Q: The site on this target, a putative beta-lactamase-inhibitor-like PepSY-like domain-containing protein from Cesiribacter, mixes hydrophobic patches with many acidic side chains. How can an antibody Fv cover the former while satisfying the latter? Here are the sequences.

Target: MMKSSMLLLSVLFLSAFSCQDELAQKDVPEPVVAGLAATFPEASQVEWEKEGDNYEAEFMLNSLEHEALLNASGSVLKYKHELAVPDLPEAVAAAIQQHYPDRQISDPEKLHQEDQMYYQVELENESEEIKLVFAENGQEQKEAVYWD

Starting Fv: VH: EVQLQQSGPELVQPGASVKISCKTSGYTLTSPGMHWVKQSHGKSLEWIGGIFLRTDGISYKQSFKDKATLTVDKSSSTAYMELNSLTSEDSAVYYCATSDMDYWGQGTLVTVSA VL: DILLTQSPAILSVSPGERVSFSCRASQSEGISIHWFQQRINGSPRLLIEYMKFRGSGIPSRFSGSGSGTDFTLTINSVESEDIADYYCQQSYDYRFTFGSGTKLEIK

A model of the two together, with the target as the first chain:
Amino acid sequence: MMKSSMLLLSVLFLSAFSCQDELAQKDVPEPVVAGLAATFPEASQVEWEKEGDNYEAEFMLNSLEHEALLNASGSVLKYKHELAVPDLPEAVAAAIQQHYPDRQISDPEKLHQEDQMYYQVELENESEEIKLVFAENGQEQKEAVYWD
Amino acid sequence: EVQLQQSGPELVQPGASVKISCKTSGYTLTSPGMHWVKQSHGKSLEWIGGIFLRTDGISYKQSFKDKATLTVDKSSSTAYMELNSLTSEDSAVYYCATSDMDYWGQGTLVTVSA
Amino acid sequence: DILLTQSPAILSVSPGERVSFSCRASQSEGISIHWFQQRINGSPRLLIEYMKFRGSGIPSRFSGSGSGTDFTLTINSVESEDIADYYCQQSYDYRFTFGSGTKLEIK
């Protein structure tokens, strides 16, 4: 059993999102902190960012990186968590292979948004990256906004 | 489509062991893992334990620690649960479920004859 | 350990009626509730996770609410396909517990 996975997760938090509207926890409104704890009571290693009028939390839950968006009242508007590439639904993987065969899948995530479940991915070649959202059945959701 | 296909029903004698399989398709057991749940006839669901493959952790409900053994064969995408020292109280339907519990197997009936 | 108490054991309603399922937790700290449907001879099916988020393919007539120790699953217009047992579940500290269940019958 290797503990390096926990160190890598900590580094990923620091390296991925350190430059934007990062907030110290004391600067996050109490309803927002309470809202996260009420919805995800076992969330740990919580890091906050401001996102417009809303607040993003990055946290560990069930040994997976999660992200949630909360409004100022503490309601969770959407959330996502990391996936491994093999855990994408077969229909999504097939759609990617059919329509984007020369690209590699990176950063797959399972997303709960708009009362529905989606899958979002980055597709890369040597120097180009595109960001896409799919329904479970493999249909690309062009009206859904990719959540960075 | 994600599917969890469990092994067929078992009729066994008291004191024997049984090993139930749960083969996944459209979902690879590389992460995040698998849960096992017991349902006795006419009763609620009871969590047995789970394997959380990302952390290589295994967790059991205390009452099942000496009853159940959970394993995974990642190369065949198959999870296993072995139940030992069977008694009539072990007669139940047993389910596997993905770690988010959003996909469940069809259930495996285990009947322990008197 | 955390006990989830569901009441009543049986709900009997007419098609098109609104119905609510109750789940009470034995403690408030660390509780986030998930809801499952199990049709006769079927496997459990995730309906709602983290109190209010619908699972994949779940119709909008299903909704969840609650906080503290009191949680509710609601079907705003019951359909015949909703005949099933309904279970609440929590996962605090990897100690997964299911409620006793409520059976929905259609008159």

A: It has to balance close packing against polar pairing. All structures and binding effects discussed here are inferred by computation, not observed. Numbering is sequential along each chain. Binder residues are marked heavy or light, and unmarked residues are the target's.

Q: The starting Fv is our reference, meaning the best design so far. Trial 1 pairs heavy T28->D with light Y50->T. The threonine rests on P86, and the tyrosine on F40, L61 and Y79. What happens?

A: The variant is expected to be a much weaker binder, and has no reliable docked position. Threonine is probably too small to cover the tyrosine's hydrophobic patch, though the added charge may also hurt.

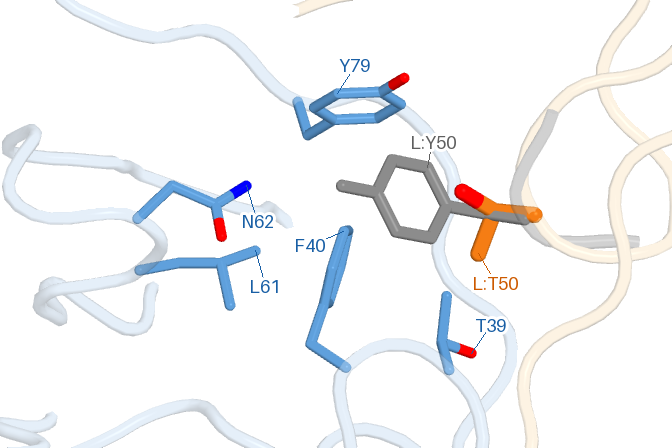
Light Y50->T, overlaid on the reference pose near F40, L61 and Y79, with the old side chain gray, the new one orange and target residues blue. Dashes in these pictures mark polar contacts in a single prediction; the text goes by what most predictions agree on, which may be fewer bonds.

Q: Trial 2 makes heavy R54->K and light Y92->I. The arginine bonds to the S63 backbone, lies against L64 and forms a salt bridge with E82. The tyrosine leans on E42.

A: A weaker binder is expected. Lysine holds S63 but loses L64 and E82, isoleucine only grazes E42, and heavy Y103 loses its hydrogen bond to E136. Arginine's longer reach may matter.

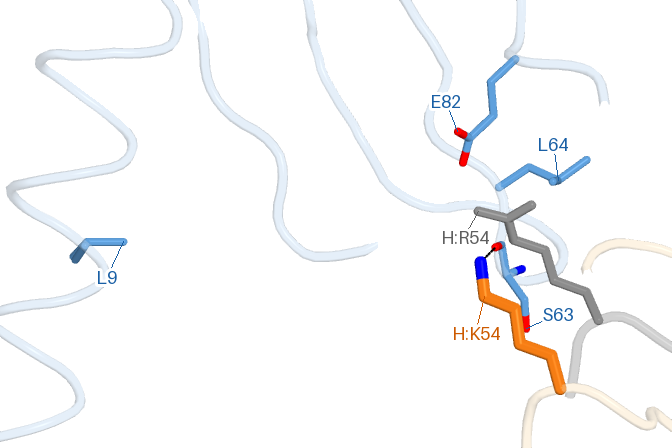
Heavy R54->K beside S63, L64 and E82.

Q: Trial 3 tries heavy T28->G, at the P86 contact, and light D93->E, where the backbone bonds to E42 and the two acids sit close.

A: This is expected to be a stronger binder, and becomes the reference. Glycine makes a backbone hydrogen bond with P86, heavy T30 contacts P86, and heavy T30 and S31 bond to D87. Light E93 keeps both the bond and the like-charge neighbour, so a more closely settled CDR-H1 is the likelier explanation.

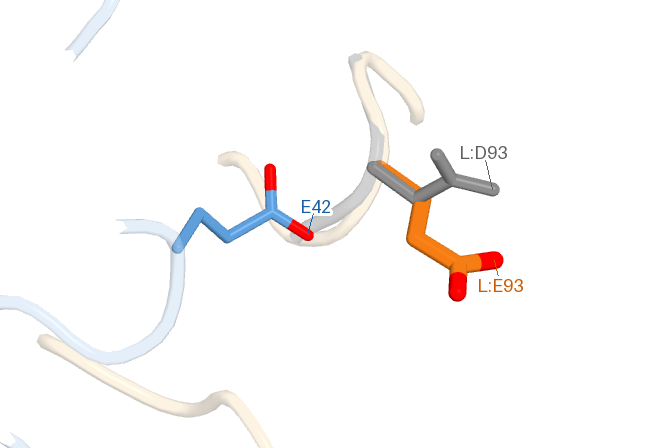
Light D93->E next to E42.

Q: Trial 4 swaps heavy G26->M and light G55->H. The heavy glycine skims L88, P89 and E90, and the light one skims M117.

A: The pair is expected to give a much stronger binder and carries forward. Histidine packs against M117. Methionine makes only faint contact, but heavy S25 now meets E90, and heavy Y27 meets V85 and A93. The extra packing plausibly outweighs lost hydrogen bonds to P86, D87 and H112.

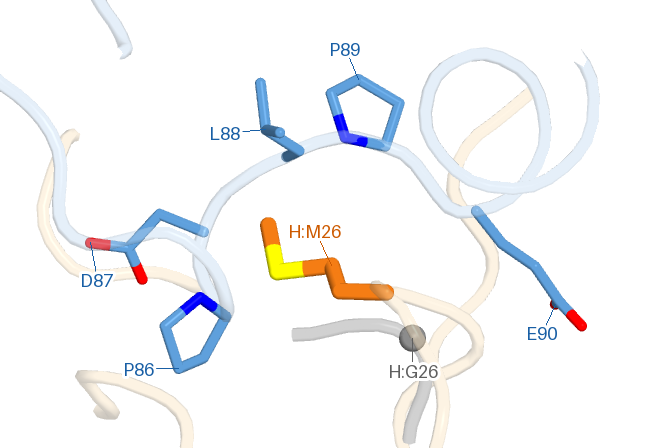
Heavy G26->M along P86, L88, P89 and E90.

Q: What about trial 5, with light S91->R and light Y92->N? The serine brushes E42, while the tyrosine lies against it.

A: We expect a weaker binder. Both new residues merely graze E42, so arginine gains no salt bridge. Light K52 bonds to S75 and V76, but light Y50 leaves L61 and heavy S25 leaves E90. Reduced packing may be the cost.

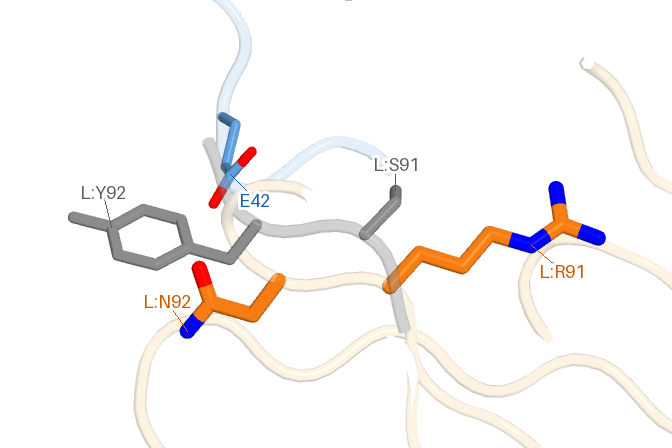
Light Y92->N and light S91->R near E42.

Q: Trial 6 combines heavy Y103->M and light S32->D. The tyrosine hydrogen-bonds to Y119 and E136, and the serine to the T39 backbone.

A: It is expected to be a far weaker binder. Methionine, with no hydroxyl, lies against D87 instead. Aspartate loses the T39 bond and presses on P41 and E42, placing acid beside acid. Heavy D100 also releases H81. Either swap could be responsible.

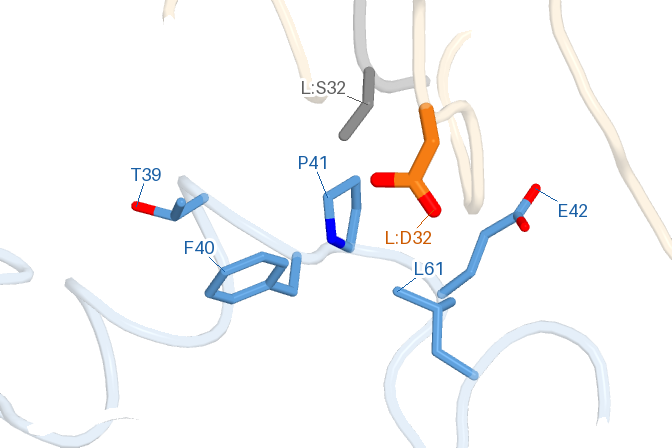
Light S32->D among T39, P41 and E42.

Q: In trial 7, light F53->K changes the ring lying on T39, V76, Y79 and H112, and light H55->Q changes the one on M117.

A: A much weaker binder is expected, with no dependable placement on the target. Flexible polar side chains probably replace these rings poorly, though their separate effects are unknown.

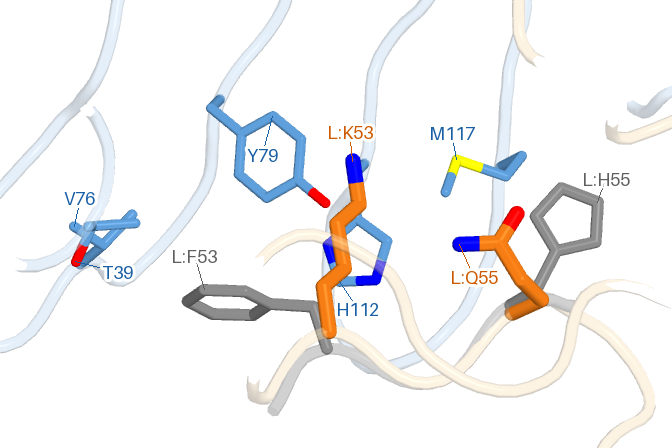
Light F53->K and light H55->Q, overlaid on the reference pose by V76, Y79, H112 and M117.

Q: Trial 8 has light M51->A, where methionine touches T39, and light Y92->I at the E42 contact.

A: The result is expected to be a stronger binder, so both swaps enter the reference. Alanine makes no lasting contact, and isoleucine packs against E42. Heavy G33 gains a backbone bond to D87, heavy L53 meets P86 and heavy R54 meets A84, while some other contacts lapse. The local contacts don't explain the gain, but it suggests that the lysine was the liability in trial 2.

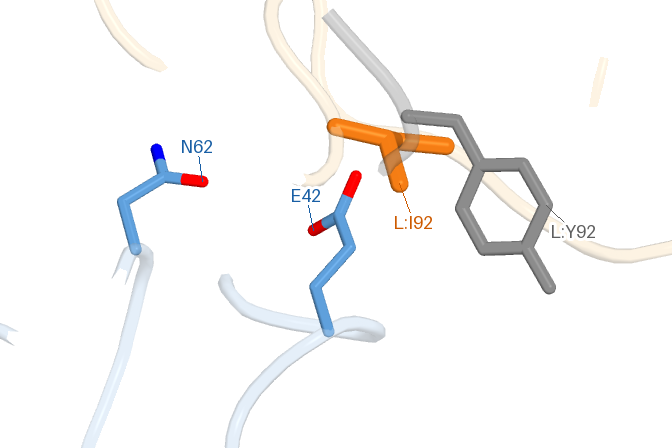
Light Y92->I with E42 and N62.

Q: Trial 9 joins heavy D56->Y to light S32->D. Heavy D56 has no stable partner, and the serine now bonds to both E42 and the T39 backbone.

A: This one is expected to be a much weaker binder. Tyrosine finds no partner either, and aspartate just rests on P41. The heavy-chain contacts gained in trial 8 also go. Serine's hydroxyl can donate hydrogen bonds and a carboxylate cannot, which would fit both trials with this swap.

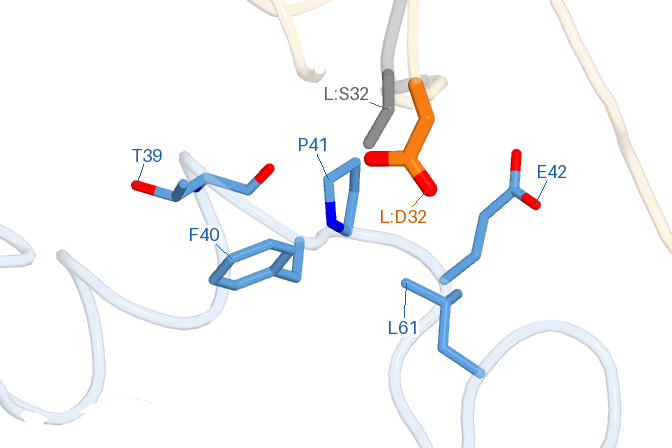
Light S32->D facing T39, P41 and E42.

Q: Trial 10 makes heavy D100->G and light R54->Q. The aspartate bonds to H81 and pairs with K110. The arginine pairs with D115, and its backbone bonds to H112.

A: Expect a far weaker binder. Glycine has no steady contact, and glutamine keeps only the backbone bond. New hydrogen bonds elsewhere, to D87 and Y119, apparently cannot make up for the lost salt bridges.

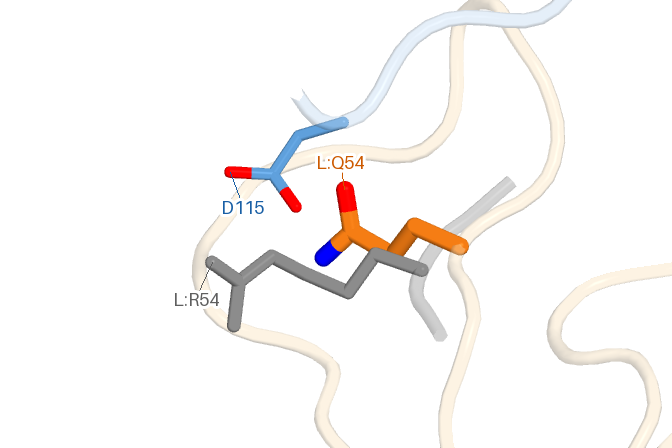
Light R54->Q near D115.

Q: Trial 11 brings together heavy R54->K and light H55->Q. Here the arginine pairs with E82 and lies along L64, L83 and A84, while the histidine sits on M117.

A: Together they are expected to make a much weaker binder. Lysine keeps the salt bridge but sheds the packing, so charge alone seems insufficient. Glutamine still touches M117 and adds a bond to K110, leaving its role unclear.

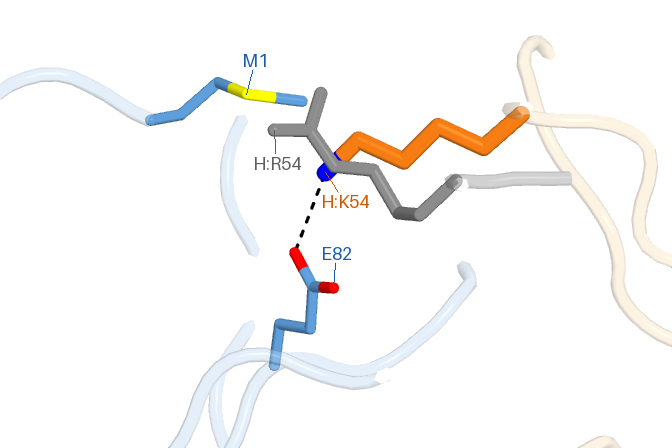
Heavy R54->K near E82, with the reference binder overlaid on the new pose.

Q: Trial 12 tries light Y50->K, on the F40, L61 and Y79 patch, with light S91->I, where serine hardly reaches N62.

A: The design is expected to be a much weaker binder, and its position on the target is uncertain. Like threonine earlier, lysine probably cannot supply the flat aromatic face this patch suits. Isoleucine may contribute too.

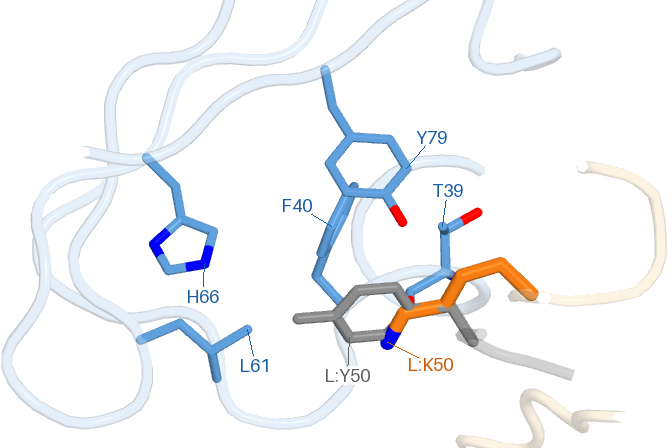
Light Y50->K by F40, L61 and Y79.

Q: Trial 13 swaps heavy Y103->R and light S56->H. The tyrosine touches P89 and bonds to E136. The serine touches Q116 and bonds to the M117 backbone.

A: A far weaker binder is expected. Arginine bonds to the D87 backbone instead of pairing with E136. Histidine bonds to Q116 and contacts M117 and E136, but lacks the backbone bond, and heavy D100 loses H81. The larger side chains may disturb this polar network.

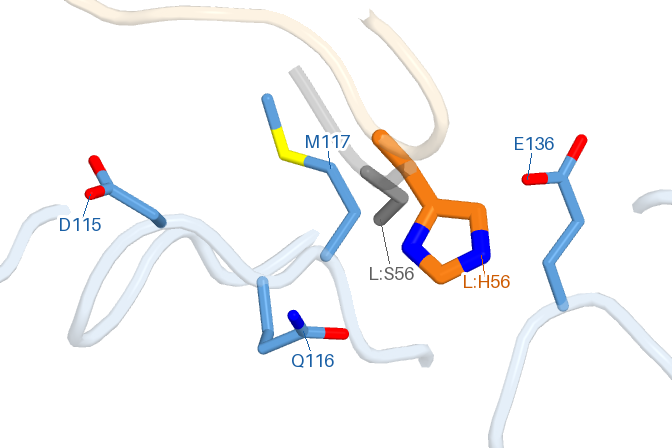
Light S56->H among Q116, M117 and E136.

Q: And trial 14, with heavy Y103->T at that P89 and E136 contact, plus light G30->Q, where glycine skims P41?

A: It is expected to be a much weaker binder. The Fv shifts on the target, threonine has no lasting contact, and glutamine only brushes A37, A38 and P41. Every replacement for heavy Y103 loses the E136 bond, suggesting that a hydroxyl on a long, rigid side chain matters.

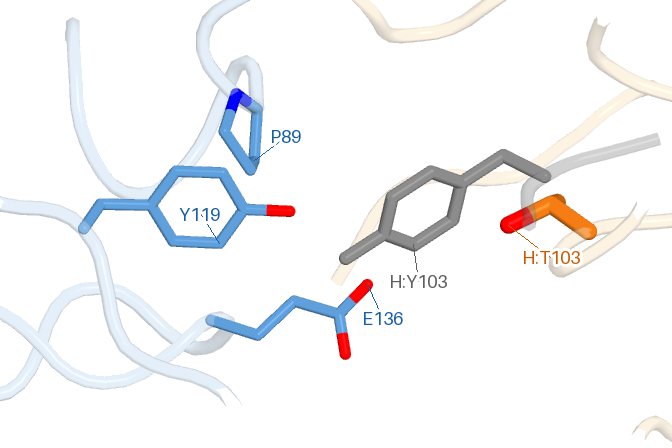
Heavy Y103->T with P89, Y119 and E136.

Q: Trial 15 makes light S56->I and light S91->A. The first serine holds Q116 and the M117 backbone, and the second lightly touches N62.

A: We expect a much weaker binder, with no trustworthy docked arrangement. Isoleucine adds bulk and removes a hydroxyl, which plausibly spoils the fit at M117, but the alanine cannot be excluded.

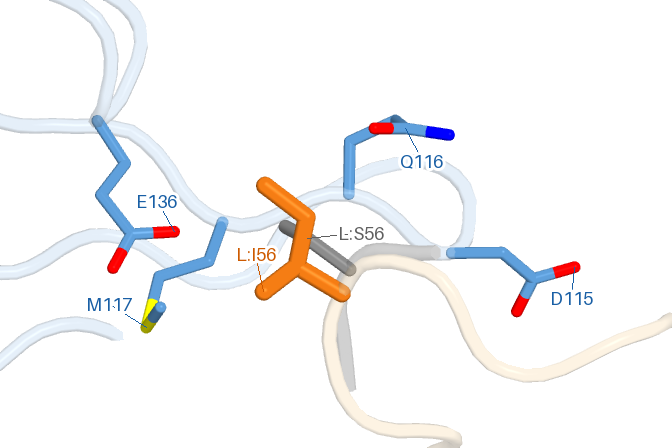
Light S56->I near Q116, M117 and E136.

Q: Which design is best overall?

A: The one from trial 8, carrying heavy G26->M and T28->G with light M51->A, G55->H, Y92->I and D93->E. It is expected to be a much stronger binder than the start, and its interface is confidently modelled.

Sequence: VH: EVQLQQSGPELVQPGASVKISCKTSMYGLTSPGMHWVKQSHGKSLEWIGGIFLRTDGISYKQSFKDKATLTVDKSSSTAYMELNSLTSEDSAVYYCATSDMDYWGQGTLVTVSA VL: DILLTQSPAILSVSPGERVSFSCRASQSEGISIHWFQQRINGSPRLLIEYAKFRHSGIPSRFSGSGSGTDFTLTINSVESEDIADYYCQQSIEYRFTFGSGTKLEIK

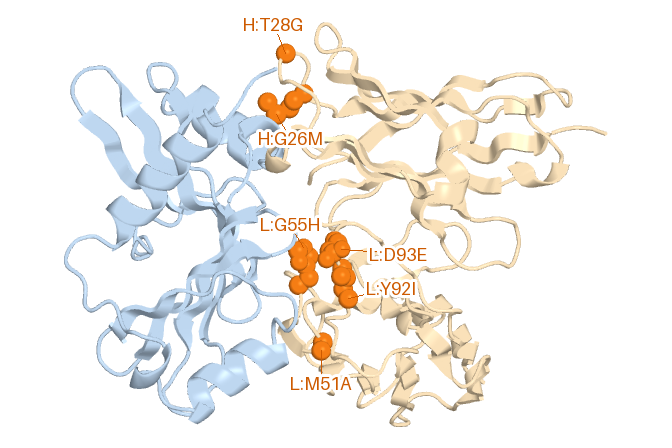
The final complex, with the target pale blue, the binder pale orange and side chains that differ from the start as orange spheres.

Q: What does this target want from a binder?

A: The swaps all come in pairs, so each position's role is an inference. The predictions favor rings in the light chain's CDR-L2: light Y50 on F40, L61 and Y79, light F53 on V76, Y79 and H112, and light H55 on M117. They also favor a heavy CDR-H1 lying closely along P86 to A94, here with heavy M26 and G28.

Around that packing they favor matched charges, with heavy D100 and D102 at K110, light R54 at D115, and heavy R54 both pairing with E82 and packing beside it. Hydroxyls suit heavy Y103 at E136, and the small light S32 and S56, which bond to the target's backbone. Light 92 accepts either tyrosine or isoleucine against E42.

They disfavor trading the rings for small or charged residues, replacing heavy R54 with lysine, putting an acid at light 32, enlarging light S56, and giving up the salt bridges or heavy Y103.